# Design review: a minibinder for 1-acyl-sn-glycerol-3-phosphate acyltransferase

Target, the acyltransferase from Mycoplasmatota: MKLKTRKFWNFLPLVINYLKLKSKAARNKRMPEYYTLSQKCDMFRKYTYNILKLLGIKLKVNGFDNVPNGPCLLVPNHSTYLDPFFIASALWNFGDGNKITKNFAFIAKAEVKNKKSIFKIAELINTFFIDLEKPREIPETLLEFGNYIKSKKLCGVMFAEGHRTEDGKLGEFNSGAFRTAQSAFLPIVPVTINNACNALDNNRNGILEVEVTFHNLMKPIMFQTLNPKDIADQVKSVIASNYKDQVVTSKETIKNKYSSKKNK

Starting binder, 78 residues: SYQALADAVVMAFLRVARDVLQDGIDNGEFGPAEQDEFRAIAKSMYRALRAYLKQFGEDEGVTYDDSQFTDDVNDAAL

Predicted starting complex, target first:
Amino acid sequence: MKLKTRKFWNFLPLVINYLKLKSKAARNKRMPEYYTLSQKCDMFRKYTYNILKLLGIKLKVNGFDNVPNGPCLLVPNHSTYLDPFFIASALWNFGDGNKITKNFAFIAKAEVKNKKSIFKIAELINTFFIDLEKPREIPETLLEFGNYIKSKKLCGVMFAEGHRTEDGKLGEFNSGAFRTAQSAFLPIVPVTINNACNALDNNRNGILEVEVTFHNLMKPIMFQTLNPKDIADQVKSVIASNYKDQVVTSKETIKNKYSSKKNK
Amino acid sequence: SYQALADAVVMAFLRVARDVLQDGIDNGEFGPAEQDEFRAIAKSMYRALRAYLKQFGEDEGVTYDDSQFTDDVNDAAL
Repeated sequence: MKLKTRKFWNFLPLVINYLKLKSKAARNKRMPEYYTLSQKCDMFRKYTYNILKLLGIKLKVNGFDNVPNGPCLLVPNHSTYLDPFFIASALWNFGDGNKITKNFAFIAKAEVKNKKSIFKIAELINTFFIDLEKPREIPETLLEFGNYIKSKKLCGVMFAEGHRTEDGKLGEFNSGAFRTAQSAFLPIVPVTINNACNALDNNRNGILEVEVTFHNLMKPIMFQTLNPKDIADQVKSVIASNYKDQVVTSKETIKNKYSSKKNK
Repeated sequence: SYQALADAVVMAFLRVARDVLQDGIDNGEFGPAEQDEFRAIAKSMYRALRAYLKQFGEDEGVTYDDSQFTDDVNDAAL
């Protein structure tokens, strides 16, 4: 069954889950103290996990026990708009009483504010926004993010590529982003997300198995004396050790890959 | 606004329905009878979606006016 056919049959349930999540996000904006931090994370992962299932996506999680209860910085690769959904669900214990569900916060580009369909949902989960048109504010925002993660004992999520990669291959890592982990004395957990680049391809067939692997924790004492580029290189090496290059089949992903190569 | 969002959702459904129908025609899976059955199912789902968007709006204190969409999905979908 193609994804477009699956979307057709599941269209109403997909809309219901999206609108319920958006309704929760609207209440959070209207009454900021109404939901606890854990409740916000739980609502986000509940509805987004349902959306993943309705899109025919199965999640496989490895290395859950490598993630501390917080604070920490999770650094995944990035290849699809659904990557935040994969991370949120991968941090869920799914009823395993020997595991603790982890709370999270994301950092995203300010352009997300212009996407009205998702902006309130990003606010629900206390997303921090970096504005590339205001580069002088980026260091302060990253510092605030690191302090927020630390004070609230969260899994901060930062896609070190700074954007979705669109060629099915692992991209270059922005070394400046790792200064946050140094300054806040945060452990780093490298994360490999595999088999995700075609997740939104309407022509993909069958169930897609997305694999999220949490790698061994990097203790902050071990990288305090490294420059941010060396940290980025180490994190990339860990992610690359598990990353499997993919053949891109999505029309949207192919279009973006072609445009990116032309612009360089 | 909720009006713009609900309109976009209905239009997205119609696009998805057209894509699935066209694939079935192109692949030889849909003869004339199967096309008619698909359109009948799509029409039922289209009405249910619009009804849900109205009810969701009312629950949130917002009226959704779906009058731009006809009840004849065949004209809108094809």

The site is a mostly helical stretch near the target's N-terminus. Phe8, Trp9, Phe11, Leu12, Val15, Ile16, Tyr18 and Leu19 form its hydrophobic surface, with Lys2, Lys4 and Lys7 at one end and Lys22 and Ser23 at the other. Two binder helices lie along it.

All structures and binding outcomes here are predictions, unsupported by affinity measurements. Each step compares one mutation with the template, the best design up to that point.

## 1. F38M

With F38M, predicted binding is far weaker. The binder's Phe38, on helix 2, rests against target Phe8, whereas the methionine variant has no reliably modelled placement. A flexible chain may be a poor substitute for ring-to-ring packing.

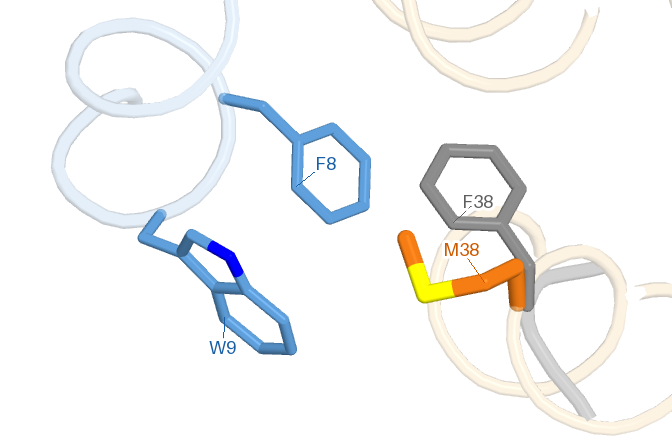
F38M overlaid on the template's pose near target Phe8 and Trp9, with the old side chain gray, the new one orange and target residues blue. Each close-up shows one of several predicted models, with close polar atoms joined by dashes; the discussion ignores those that don't recur across predictions.

## 2. F13W

F13W ranks far lower than the template. Phe13 on binder helix 1 meets both Phe8 and Phe11 of the target. Tryptophan keeps the aromatic character but may be too bulky, although the complex is too uncertain to show a clash.

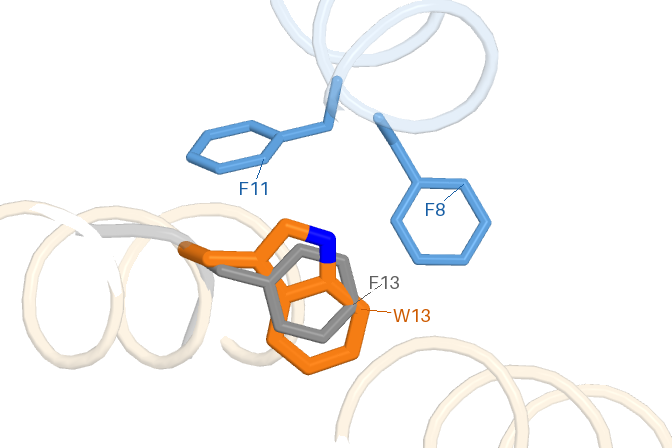
F13W overlaid on the template's pose, with target Phe8 and Phe11.

## 3. I41S

I41S brings a large predicted loss. Binder Ile41 extends from helix 2 to target Phe8 and Trp9. With serine, no dependable pose emerges; a small polar group probably cannot cover those rings.

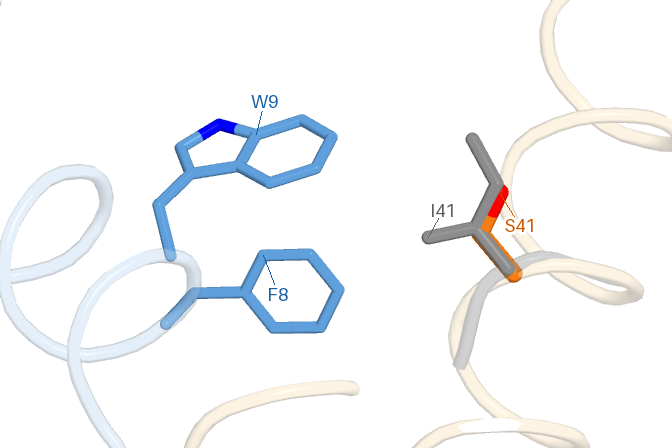
I41S placed on the template's pose beside target Phe8 and Trp9.

## 4. L53H

L53H scores far below the template. Leu53 on binder helix 2 only grazes target Val15 and Leu19, yet histidine leaves the binding mode unresolved. Such light contact hardly explains the loss, though a polar ring may be unwelcome in these hydrophobic surroundings.

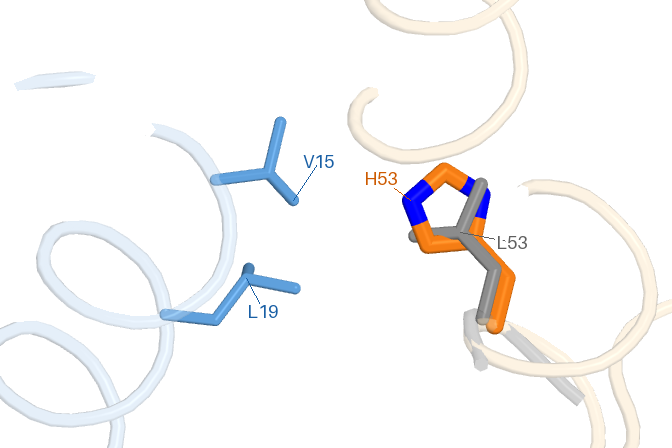
L53H overlaid on the template's pose near target Val15 and Leu19.

## 5. F13A

Predicted binding is much weaker for F13A. Alanine removes the ring that meets target Phe8 and Phe11, and the binder cannot be placed with confidence. Together with the tryptophan result, this suggests a space fitted to phenylalanine.

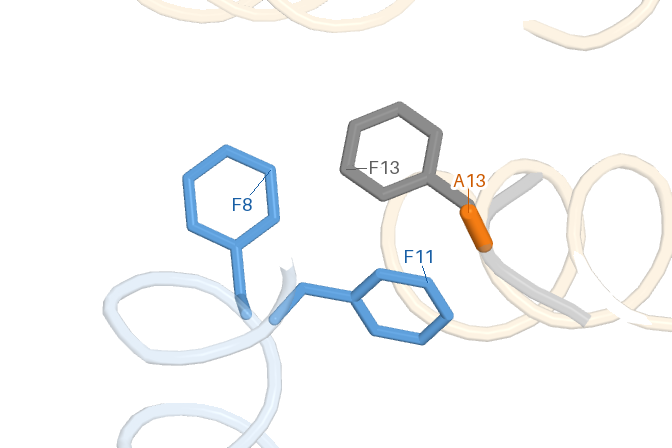
F13A in the template's pose, with target Phe8 and Phe11.

## 6. V20Q

V20Q ranks much lower. Val20 on binder helix 1 lies against target Lys4, presumably along its hydrocarbon stem. Longer, polar glutamine may spoil that compact contact, but the variant gives no trustworthy pose to inspect.

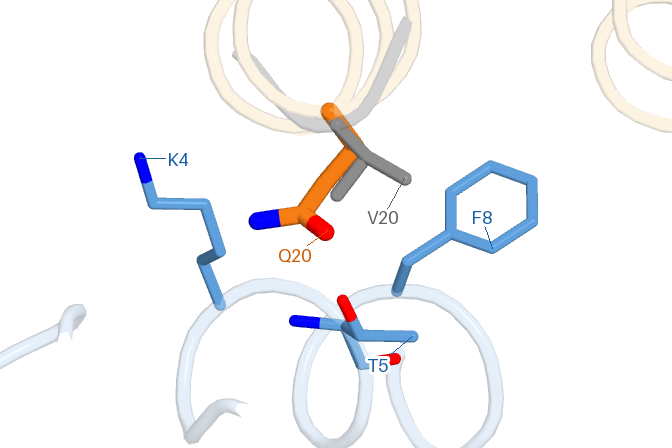
V20Q overlaid on the template's pose near target Lys4, Thr5 and Phe8.

## 7. D23E

D23E produces a large predicted loss. Asp23 on binder helix 1 forms salt bridges with target Lys2 and Lys4. Glutamate preserves the charge, yet the docking becomes uncertain, which suggests that the carboxylate's reach matters too.

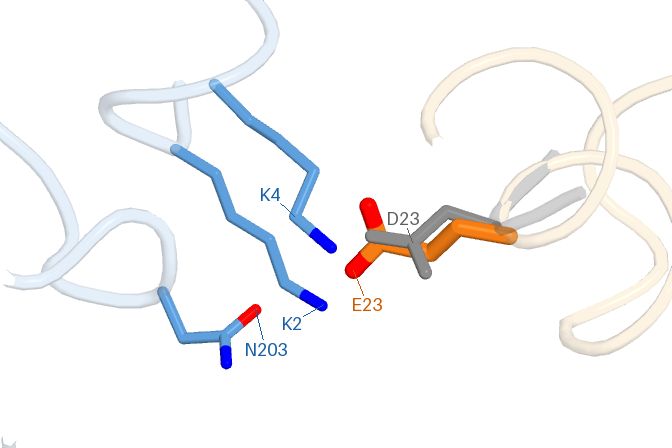
D23E placed on the template's pose, with target Lys2, Lys4 and Asn203.

## 8. E60I

The E60I variant scores far below the template. Glu60 on binder helix 2 hydrogen-bonds to target Ser23. Isoleucine's side chain cannot make that bond, which may be why no clear binding mode remains.

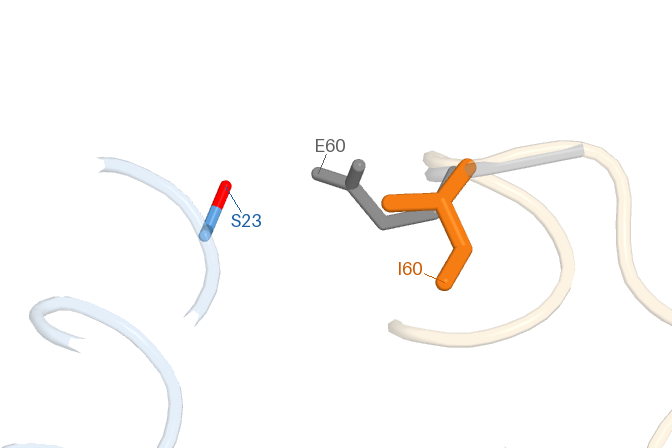
E60I overlaid on the template's pose beside target Ser23.

## 9. D19S

D19S ranks lower. Asp19 on binder helix 1 makes only marginal contact with target Lys4, and the serine variant's placement is unreliable. Losing a negative charge near that lysine is a plausible cause.

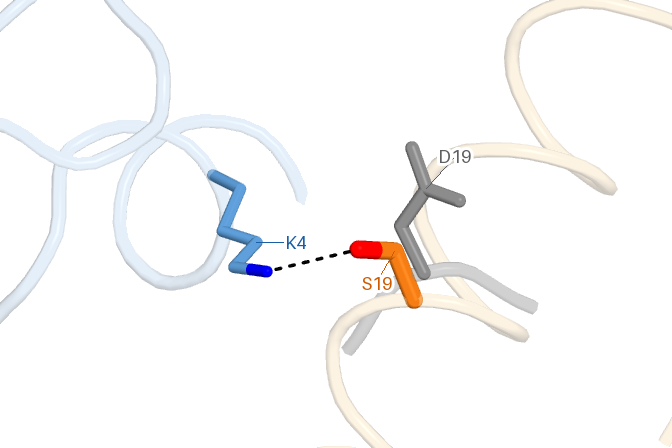
D19S beside target Lys4.

## 10. V9I

V9I gives a predicted gain and joins the template. Val9 on binder helix 1 contacts target Val15; isoleucine keeps that contact and also reaches Phe11. Binder Tyr52 picks up target Val15 as well. The extra carbon appears to fill hydrophobic space.

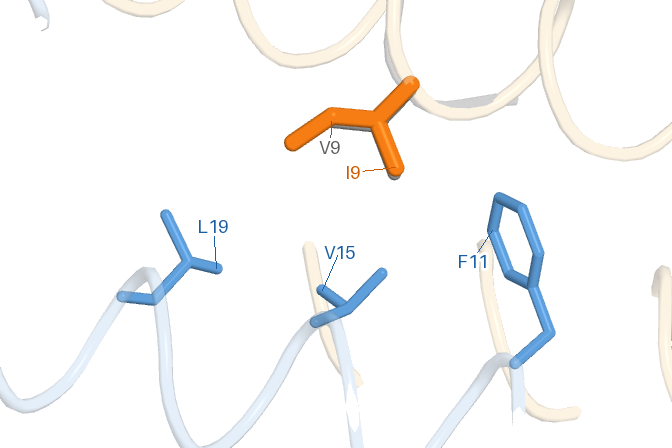
V9I with target Phe11, Val15 and Leu19.

## 11. F38I

With F38I, the design ranks far below the new template. The ring lying against target Phe8 is gone, and no credible pose remains. Since methionine also fares badly, hydrophobicity alone seems insufficient at binder position 38.

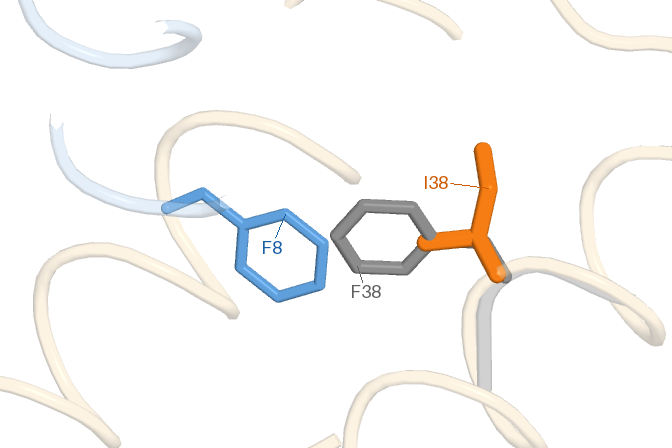
F38I overlaid on the template's pose beside target Phe8.

## 12. V16A

V16A makes predicted binding much weaker. Val16 on binder helix 1 sits against target Lys7 and Phe8, while alanine merely brushes Phe8. Binder Val20 trades target Lys4 for Phe8, binder Asp23 loses its bridge to Lys2, and binder Ile41 leaves Phe8. The smaller side chain seems to loosen this whole end of the interface.

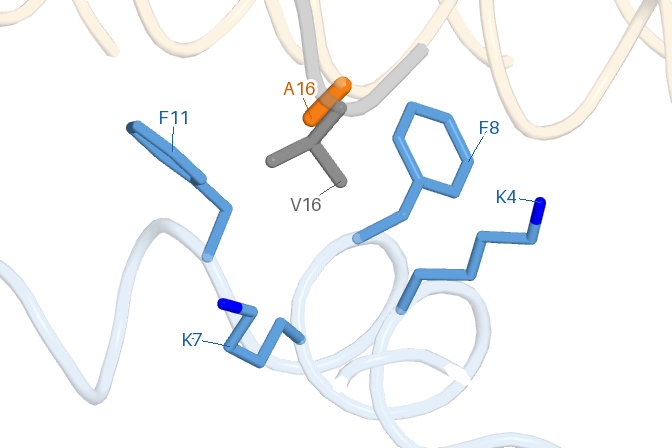
V16A with target Lys4, Lys7, Phe8 and Phe11.

## 13. V16M

V16M scores above the template and is carried forward with V9I. Methionine retains valine's contacts with target Lys7 and Phe8 and adds Phe11. Target Phe8 also gains binder Val20 and loses binder Ile41. Set against alanine, the result suggests that this position rewards hydrophobic reach.

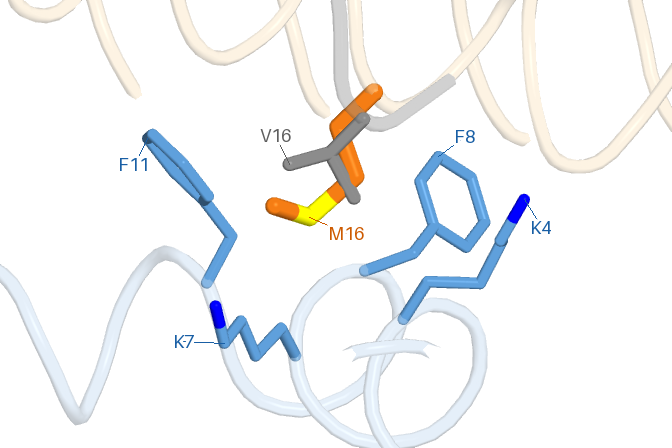
V16M with target Lys4, Lys7, Phe8 and Phe11.

## 14. D23A

D23A causes a large predicted loss. Alanine cannot reproduce the salt bridges to target Lys2 and Lys4, and the complex is poorly defined. Taken with D23E, this points to a need for both aspartate's charge and its length.

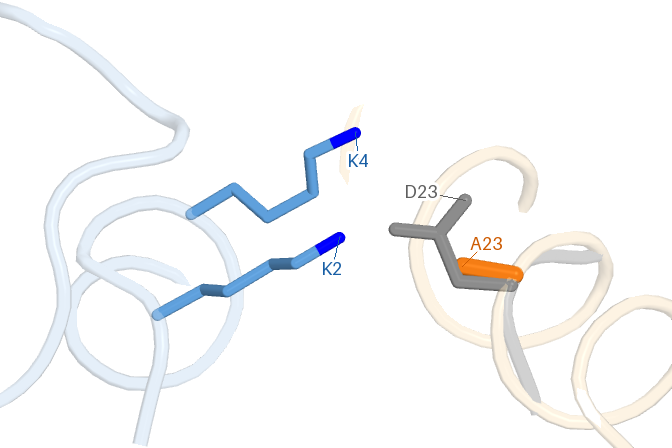
D23A placed on the template's pose near target Lys2 and Lys4.

## 15. A17I

A17I ranks far lower. Both side chains touch target Phe8 from binder helix 1, and that ring regains binder Ile41 while losing binder Val20. These modest changes do not explain the result; crowding is one possibility.

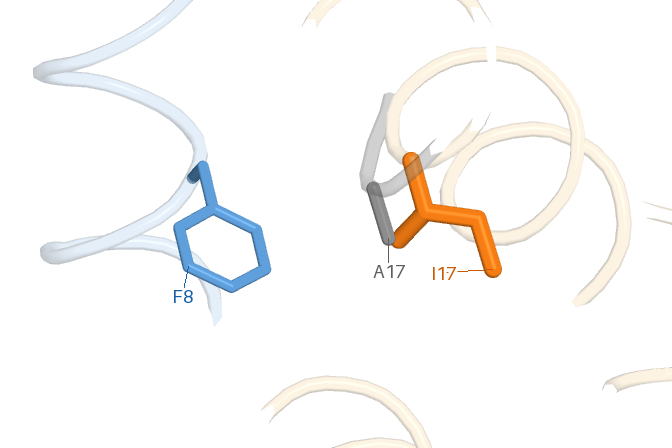
A17I beside target Phe8.

## 16. I9E

For I9E, predicted binding is far weaker. Binder Ile9 nestles against target Phe11 and Val15, but glutamate scarcely reaches either, and the binder shifts. A charge probably suits this nonpolar patch less well than valine or isoleucine.

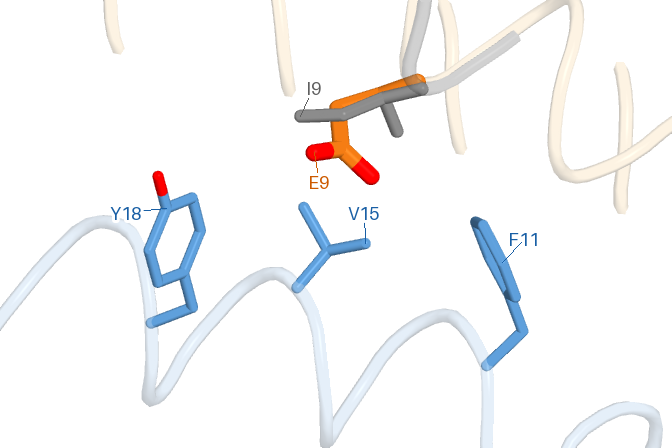
I9E with target Phe11, Val15 and Tyr18.

## 17. M45K

M45K brings a large predicted gain and is kept. Like methionine, lysine at this helix 2 position lies against target Phe8 and Trp9, but it also hydrogen-bonds to the Trp9 backbone. Binder Ile41 returns to target Phe8 as binder Val20 leaves it. Lysine's stem probably preserves the packing while its amine adds a polar anchor.

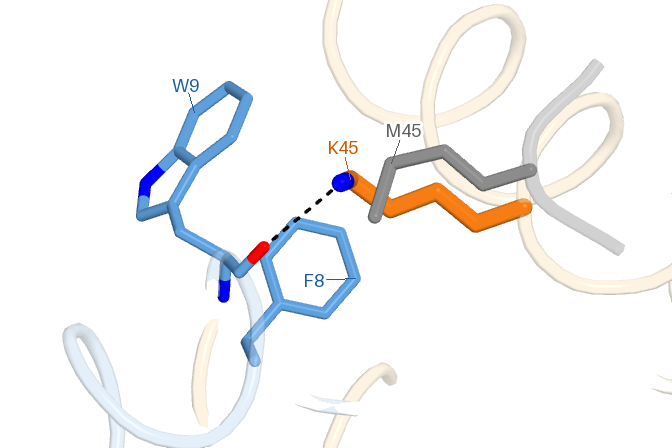
M45K with target Phe8 and Trp9.

## The final design

The best design carries V9I, V16M and M45K: SYQALADAIVMAFLRMARDVLQDGIDNGEFGPAEQDEFRAIAKSKYRALRAYLKQFGEDEGVTYDDSQFTDDVNDAAL

It ranks far higher than the start, with a confidently predicted interface. In this model binder Asp19 forms a salt bridge with target Lys4. Binder Met16 touches target Lys7 and Phe8 only, so its Phe11 contact is less certain.

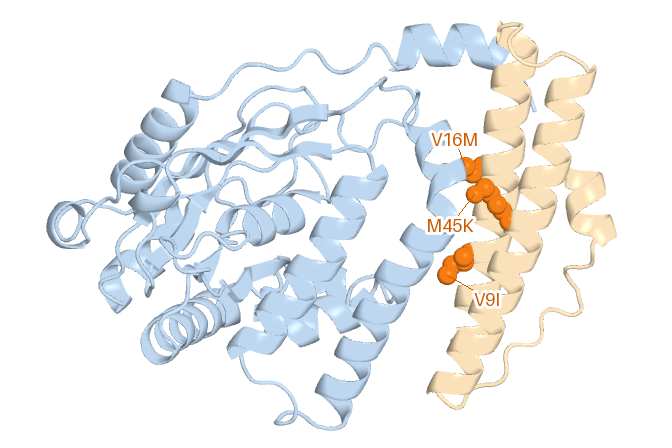
The final complex, with the target pale blue, the binder pale orange and side chains that differ from the start as orange spheres.

## What this target wants

The predictions favor close packing around target Phe8, Trp9 and Phe11. On the binder, that means phenylalanine at 13 and 38, isoleucine at 9 and 41, methionine at 16 and a small alanine at 17. Lysine is preferred at 45, where it combines packing with a backbone hydrogen bond. Binder Leu5, Ala42, Leu49, Tyr52 and Phe56 also line the interface, but are untested.

At the ends of the site, the models favor binder Asp19, Val20 and Asp23 beside the target's N-terminal lysines, and binder Glu60 opposite target Ser23. They disfavor resizing or removing the phenylalanine rings at 13 and 38, shrinking 16, enlarging 17, lengthening Asp23 and neutralizing these acids. The polar replacements tried at 9, 20, 41 and 53 are also predicted to weaken binding sharply.